The target is a bacterial DUF7508 domain-containing protein.

Target sequence: MAVRLEKSWIDLNISNVAKVAGHLGVYELANKNGEIVYIGVADATSNFGLREKLERELQHPRFGACRFRVEINMAYRTRHTELLQVYLYDQNKLPVGNEDTNPKTLGRLRPGGSIGQS

Starting minibinder sequence: GSFYEFFLAGEEITGYDKEEVIKEFREYARKMFKKYPKARKLKEKLIGKSPEEIFKIAKERVAKFEGLSDYEREDIVNAFRALAVLKVLEQ

Co-folded model of the target and the binder:
Amino acid sequence: MAVRLEKSWIDLNISNVAKVAGHLGVYELANKNGEIVYIGVADATSNFGLREKLERELQHPRFGACRFRVEINMAYRTRHTELLQVYLYDQNKLPVGNEDTNPKTLGRLRPGGSIGQS
Amino acid sequence: GSFYEFFLAGEEITGYDKEEVIKEFREYARKMFKKYPKARKLKEKLIGKSPEEIFKIAKERVAKFEGLSDYEREDIVNAFRALAVLKVLEQ
């Protein structure tokens, strides 16, 4: 599994969201410029998973969100942290929708620096 | 249109790959039932139940498991979610 989520972007609309399987995993939202504005998770509190989460995002799009992509993943807590770590490494900041994330929960990251891995 | 509609109606354009989901869910369930003997015993009691029954009963029973963190109980419920999905996908 690639560290970066590199799937194609899908337009955030009623028709496409209805085609998303109700599994658990992670999702990313992007604006029209292809910038990631939010990295989210569909965890066990959602009976209908990724579809349910994306239906909520569609109803109230944040920060210009107009595209999405998903990854079905039962280890979603770890994967969500990993995607935030990679974004922080690549961009030296979190997505605008994730700015409230506590940096300590990311563990191996340092603000403005490389991932503390390896 | 209940369980199937919500869990299995994905399409290729959304990144859904049925065979990959089956493989991942089997491995996840195998690991969880090896790690948690009480969950394994509960799984044996649910043999023959429908996918919806497996998920519903597991949520109720696992909530009462003692000596586990909330994350551990969540992980176990997810193993039953995976079993329910597998039962539908493998028919």

All structures, and the direction of every change in binding, are computed predictions that no measurement has confirmed.

## Step 1: positions 71 and 74

Arginine in place of the binder's Tyr71, with lysine in place of Glu74, is strongly disfavored by the calculation. Originally, Tyr71 rests against target Arg77, while Glu74 forms a salt bridge with that arginine and hydrogen bonds with target Tyr76 and the Ala44 backbone. The variant cannot be placed reliably, but repulsion between its new positive charges and Arg77 is a likely cause. The starting sequence remains the working design.

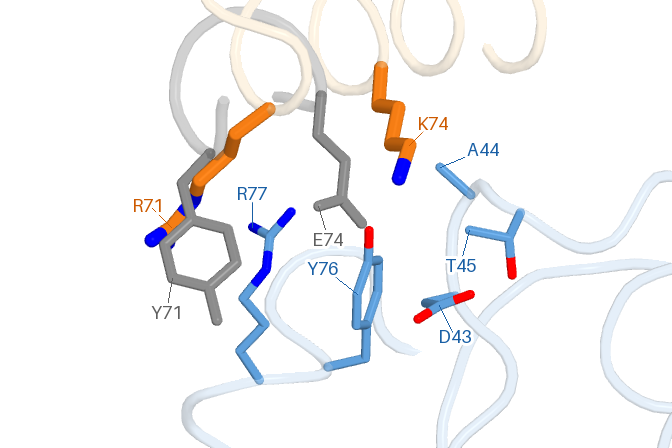
Lysine in place of Glu74 and arginine in place of Tyr71 near target Tyr76 and Arg77, with old side chains gray, new ones orange and target residues blue. Here and below, any dashes link polar atoms that lie close in one sampled model; a bond that most other predictions lack is treated as absent in the text.

## Step 2: positions 5, 13 and 75

Asparagine in place of Glu5, tryptophan in place of Ile13 and glutamate in place of Asp75 are together strongly disfavored. Beforehand, Glu5 only grazes target Arg51, Ile13 lies against target Lys19, and Asp75 pairs with target Arg77. A bulky indole or a lengthened acid could disturb these fits, but no dependable model is available to distinguish them.

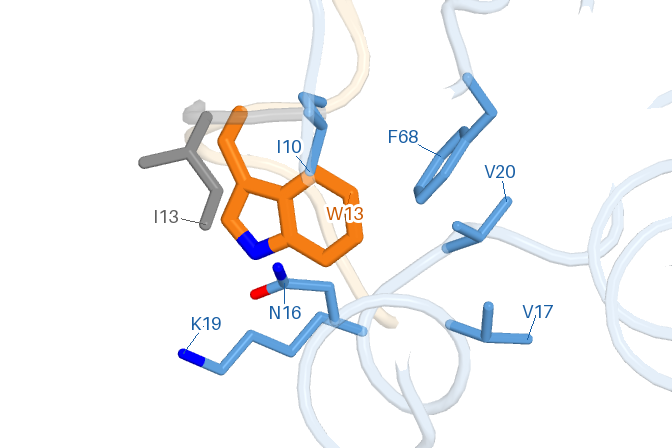
Tryptophan in place of Ile13, near target Asn16, Lys19 and Val20.

## Step 3: positions 11 and 81

With tyrosine in place of Glu11 and leucine in place of Arg81, the binder is heavily disfavored. Glu11 hardly reaches target Lys19, whereas Arg81 touches target Leu24 and hydrogen-bonds to the target backbone at Gly22, Ser46 and Asn47. The new arrangement is uncertain, but a leucine side chain cannot make such bonds, so it is the likelier cause.

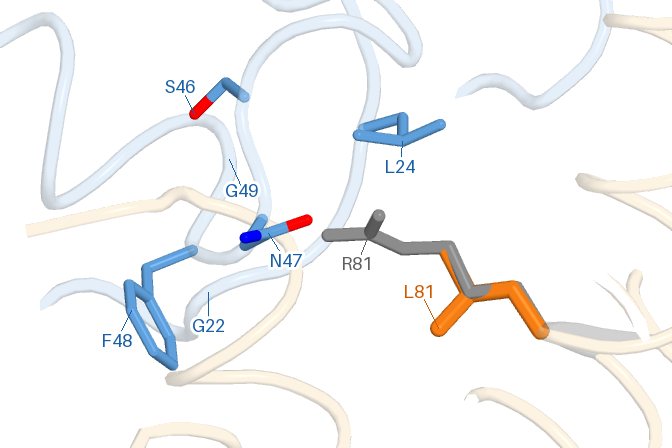
Leucine in place of Arg81, overlaid on the earlier pose near target Gly22, Ser46 and Asn47.

## Step 4: positions 74 and 81

Valine in place of Glu74, combined with leucine in place of Arg81, is strongly disfavored. No reliable complex emerges. Both replacements exchange a charged group for hydrocarbon, presumably leaving target Tyr76, Arg77 and the backbone around Ser46 short of polar partners.

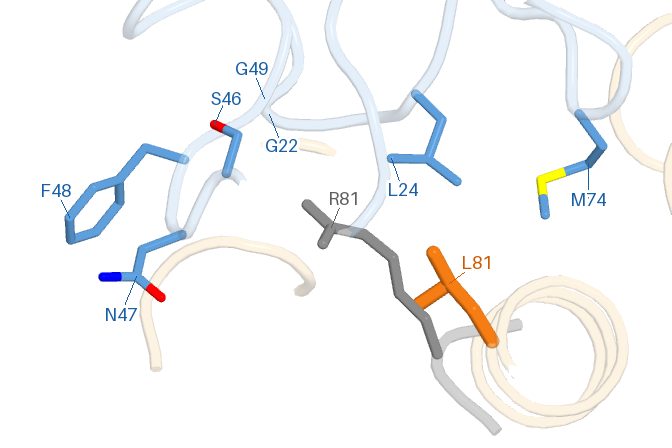
Leucine in place of Arg81, near target Leu24, Asn47 and Met74.

## Step 5: positions 71 and 78

Glutamine in place of Tyr71 and phenylalanine in place of Asn78 are jointly disfavored by the calculation. In the working design, Asn78 touches target Met74 and hydrogen-bonds to target Tyr76. Phenylalanine cannot keep that bond, and glutamine removes the ring lying on target Arg77. Either loss may matter, as the variant's position is unresolved.

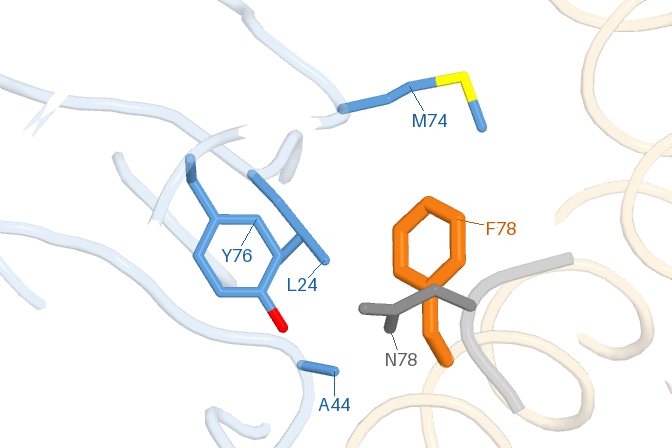
Phenylalanine in place of Asn78, near target Met74 and Tyr76.

## Step 6: positions 6 and 78

A binder with leucine in place of both Phe6 and Asn78 is disfavored. Phe6 contacts target Phe48 and uses its backbone to bond with target Gly22 and Arg51. The new contacts cannot be assigned, but losing the aromatic ring, or Asn78's hydrogen bond to target Tyr76, could account for the result.

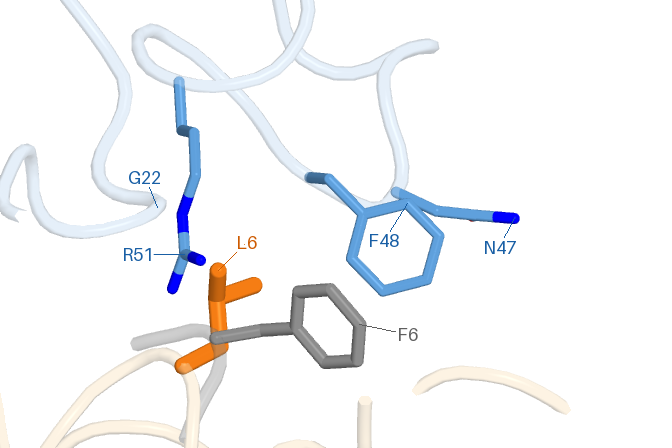
Leucine in place of Phe6, near target Gly22, Phe48 and Arg51.

## Step 7: position 9

Glutamine in place of Ala9 is, on its own, strongly disfavored. Alanine merely brushes target Lys19 and Arg51, and the variant has no trustworthy placement. The contacts do not explain so large an effect.

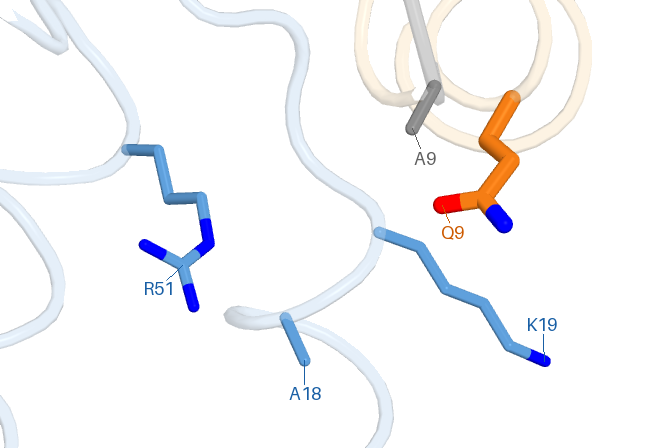
Glutamine in place of Ala9, near target Ala18, Lys19 and Arg51.

## Step 8: positions 7, 74 and 81

Proline in place of both Phe7 and Arg81, with glutamine in place of Glu74, is heavily disfavored. Phe7 normally lies against target Gly22 and His23. Both prolines fall in helices, which proline tends to break because it lacks a backbone amide hydrogen, and glutamine removes a charge facing target Arg77. Without a credible complex, these possible causes remain entangled.

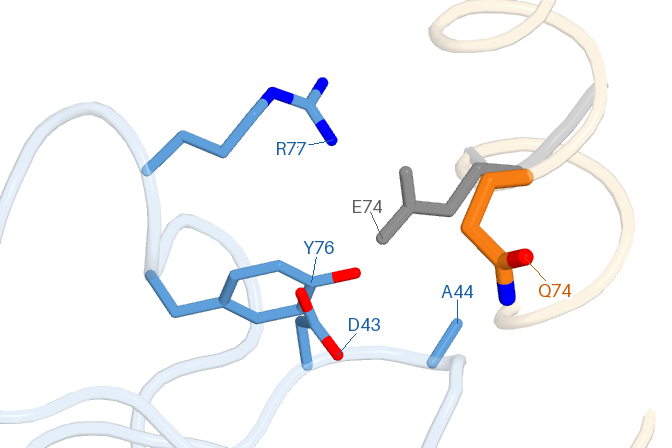
Glutamine in place of Glu74, overlaid on the earlier pose near target Tyr76 and Arg77.

## Step 9: position 81

Glutamine in place of Arg81 is strongly disfavored by the calculation. This single replacement isolates the arginine and suggests that polarity alone is insufficient. Although the new geometry is uncertain, glutamine probably lacks the reach or positive charge suited to the site around target Leu24 and nearby backbone carbonyls.

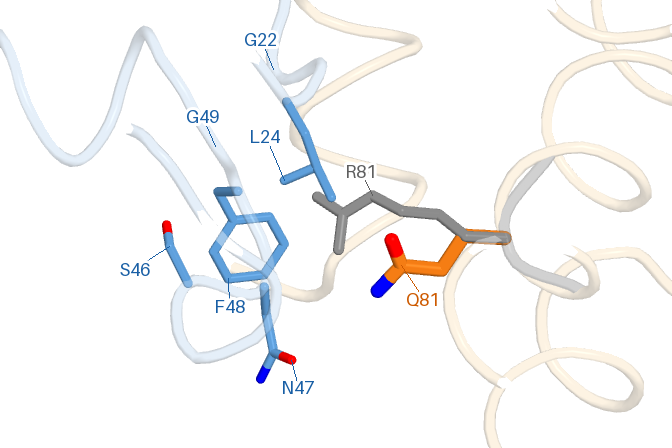
Glutamine in place of Arg81, overlaid on the earlier pose near target Gly22, Leu24 and Ser46.

## Step 10: positions 9 and 85

Proline in place of Ala9 and phenylalanine in place of Val85 make a strongly disfavored pair. Proline may distort the binder's first helix, while phenylalanine may crowd target His23, which valine contacts. No reliable structure settles the matter, and the working design is still the starting sequence.

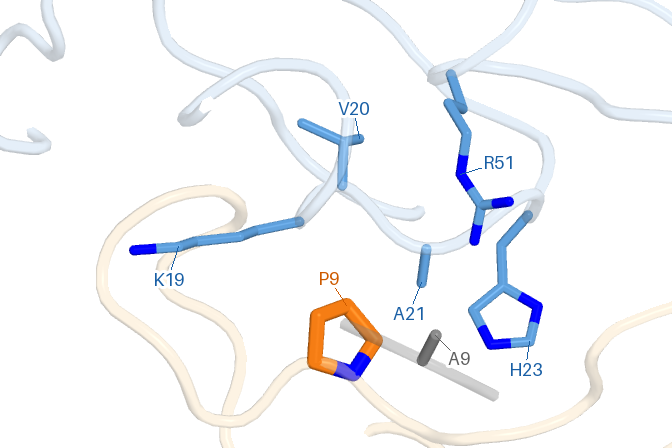
Proline in place of Ala9, overlaid on the earlier pose near target Lys19 and Arg51.

## Step 11: position 14

Isoleucine in place of Thr14 is favored by the calculation and enters the working design. Threonine in this loop touches target Ile10 and Val20. Isoleucine keeps those contacts, extends to target Asn16, Lys19 and Phe68, and forms backbone-to-backbone hydrogen bonds with target Lys19 and Ala21.

A larger, nonpolar branched side chain appears to seat the loop better on this hydrophobic patch. The gain comes even though binder Phe6 and Arg81 lose their bonds to the backbone of target Gly22.

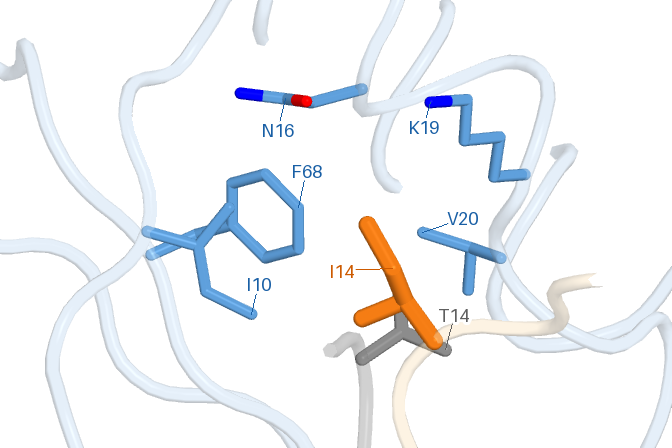
Isoleucine in place of Thr14, near target Ile10, Val20 and Phe68.

## Step 12: position 74

Aspartate in place of Glu74 is strongly disfavored relative to the new working design. It still touches target Ala44 but loses the hydrogen bond to target Tyr76 and the salt bridge to target Arg77. New hydrogen bonds from binder Lys59 and Arg81 do not compensate. Since the charge is unchanged, glutamate's extra methylene seems to supply necessary reach.

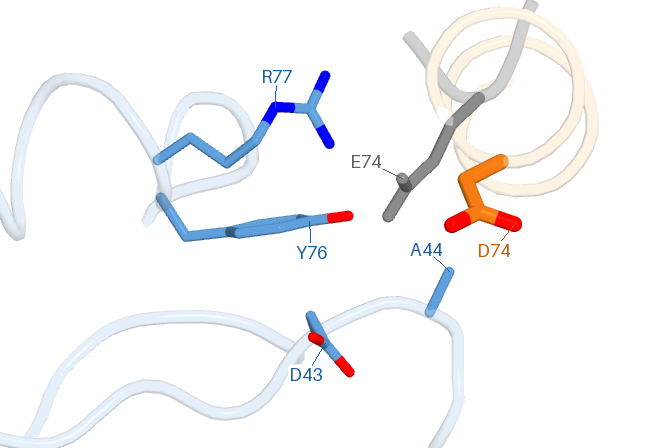
Aspartate in place of Glu74, near target Ala44, Tyr76 and Arg77.

## Step 13: positions 6, 14 and 77

Isoleucine in place of Phe6, glutamate in place of Ile14 and leucine in place of Val77 are heavily disfavored as a set. Binder Val77 has no persistent target contact. Putting a charge on the patch around target Ile10 and Phe68 could be costly, as could removing the ring beside target Phe48, but the modelled complex is too uncertain to say.

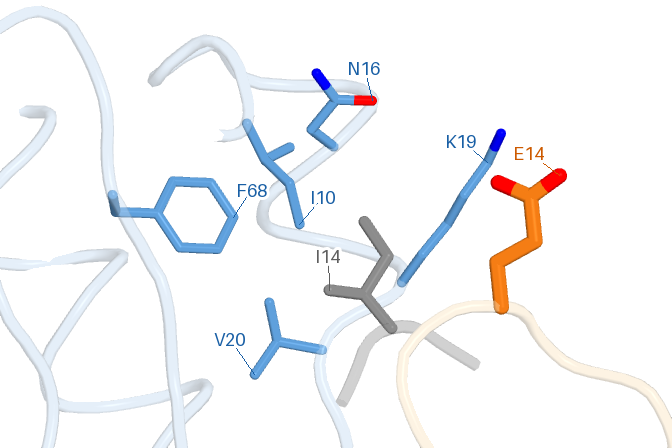
Glutamate in place of Ile14, overlaid on the earlier pose near target Ile10, Val20 and Phe68.

## Step 14: positions 28 and 81

With leucine in place of Tyr28 and serine in place of Arg81, the design is strongly disfavored. In the working design both residues touch target Met74, with Tyr28 also meeting target Ala75 and Arg81 meeting target Leu24. Smaller side chains plausibly uncover this surface, though the variant cannot be positioned with confidence.

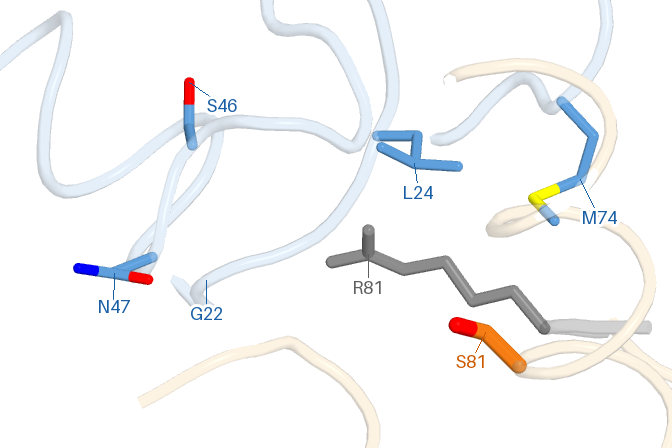
Serine in place of Arg81, near target Leu24 and Met74.

## Step 15: positions 14, 15 and 74

Leucine in place of Ile14, tryptophan in place of Gly15 and tyrosine in place of Glu74 are strongly disfavored by the calculation. No dependable arrangement results. Tyrosine forfeits the salt bridge to target Arg77, and the other replacements may unseat the loop, where Gly15 only skims target Lys7, Val70 and Ile72.

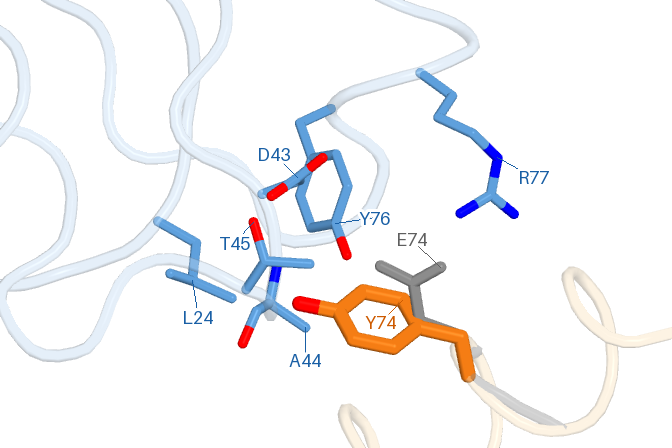
Tyrosine in place of Glu74, overlaid on the earlier pose near target Ala44, Tyr76 and Arg77.

## Step 16: positions 24 and 71

Histidine in place of Glu24, together with glutamate in place of Tyr71, is favored, and both are carried forward. Glu24 scarcely meets the target, whereas histidine lies against target Asn73 and hydrogen-bonds to the backbone of target Met74. Glu71 keeps tyrosine's contact with target Arg77 and adds a salt bridge, complementing its positive charge. This step alone cannot apportion the credit.

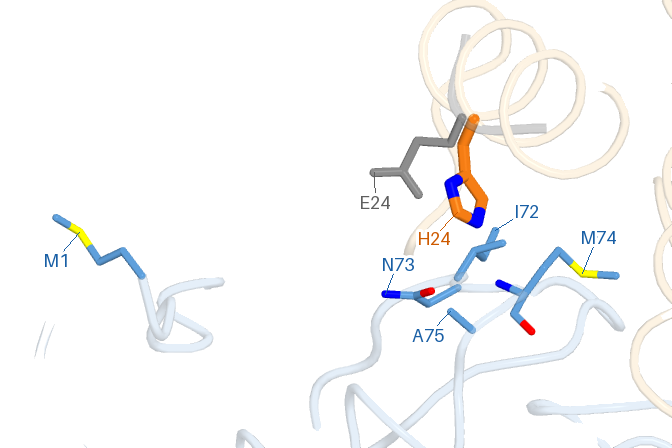
Histidine in place of Glu24, near target Asn73 and Met74.

## Step 17: positions 9, 28 and 78

Methionine in place of Ala9, phenylalanine in place of Tyr28 and tyrosine in place of Asn78 are together strongly disfavored. Tyr78 spreads over target Leu24, Ala44, Met74 and Tyr76, trading the hydrogen bond to Tyr76 for one to the Met74 backbone. Position 28 loses its steady contact with Met74, and Met9 stays peripheral.

The binder also shifts, and its Ile14 loses contact with target Ile10 and Asn16, along with its backbone bond to target Lys19. Added packing at one site may thus come at the expense of another.

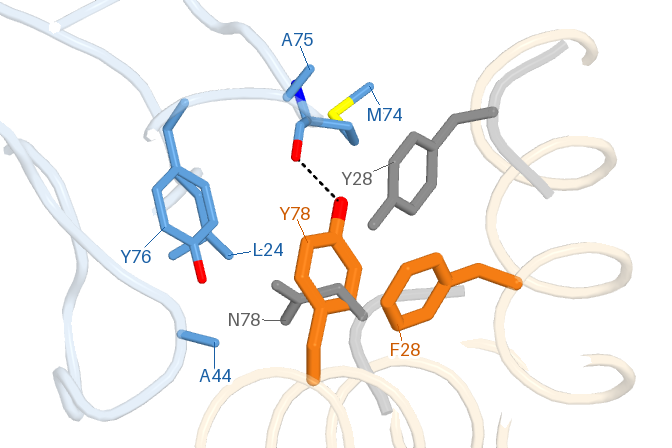
Tyrosine in place of Asn78 and phenylalanine in place of Tyr28, near target Leu24, Met74 and Tyr76.

## Step 18: positions 6, 13 and 85

Glutamine in place of Phe6, leucine in place of Ile13 and aspartate in place of Val85 are favored by the calculation and join the working design. Gln6 gives up contact with target Phe48 but touches target Ala21 and hydrogen-bonds to the target backbone at Val20 and Gly22. Leu13 preserves a contact with Ala21, and Asp85 turns a nonpolar contact with target His23 into a hydrogen bond.

Nearby, binder Gly1 now engages target Arg51, and binder Phe3 meets target Ala21 and Gly22. Better polar pairing may explain the gain, but no replacement is tested alone.

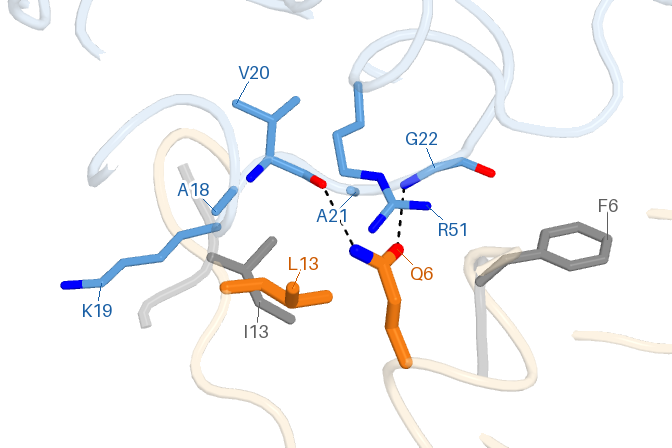
Glutamine in place of Phe6 and leucine in place of Ile13 near target Val20, Ala21 and Gly22, with the old binder overlaid on the new pose.

## Step 19: position 24

Glutamate in place of His24 is neither clearly favored nor disfavored, so histidine stays. The reversion loses contacts with target Asn73 and Met74 and only grazes target Met1. Elsewhere, the recent contacts of binder Gly1 and Phe3 disappear, while binder Ser2 meets target Phe48 and binder Glu12 forms a salt bridge with target Lys19. Histidine seems dispensable, which points to Glu71 for the gain in step 16, although the surrounding sequence has since changed.

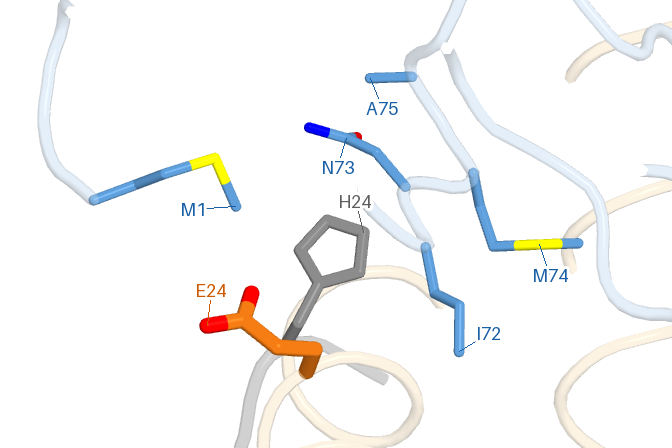
Glutamate in place of His24, near target Met1, Asn73 and Met74.

## The resulting design

The best design is that of step 18, which the calculation strongly favors over the start and models with a confident interface. Its retained replacements are Gln6, Leu13, Ile14, His24, Glu71 and Asp85.

Final sequence: GSFYEQFLAGEELIGYDKEEVIKHFREYARKMFKKYPKARKLKEKLIGKSPEEIFKIAKERVAKFEGLSDEEREDIVNAFRALADLKVLEQ

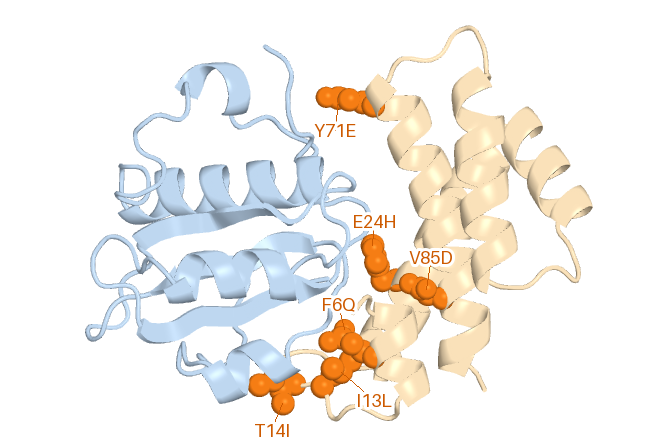
The final complex, with the target pale blue, the binder pale orange and side chains that differ from the start as orange spheres.

## What the target prefers

The predictions favor acidic binder residues at positions 71, 74 and 75 around target Arg77, with the full length of glutamate at 74 to reach both Arg77 and Tyr76. They also favor arginine at 81, which finally lies on target Leu24 and Met74, and isoleucine at 14 against the patch around target Ile10. Single replacements support the choices at 14, 74 and 81.

Evidence from combined replacements favors keeping binder Tyr28 over target Met74, and offering hydrogen-bond partners: Asn78 for target Tyr76, Gln6 for the target backbone at Val20 and Gly22, and Asp85 for target His23. Binder Phe25 covers target His23, Ile72 and Met74 but is untested, while position 24 accepts histidine or glutamate.

The calculation disfavors shortening Glu74, exchanging Arg81 for a smaller neutral residue, and glutamine at position 9. Less directly, it argues against positive charges facing target Arg77, prolines within the binder's helices, and large hydrophobic side chains at position 78, even where they add contacts.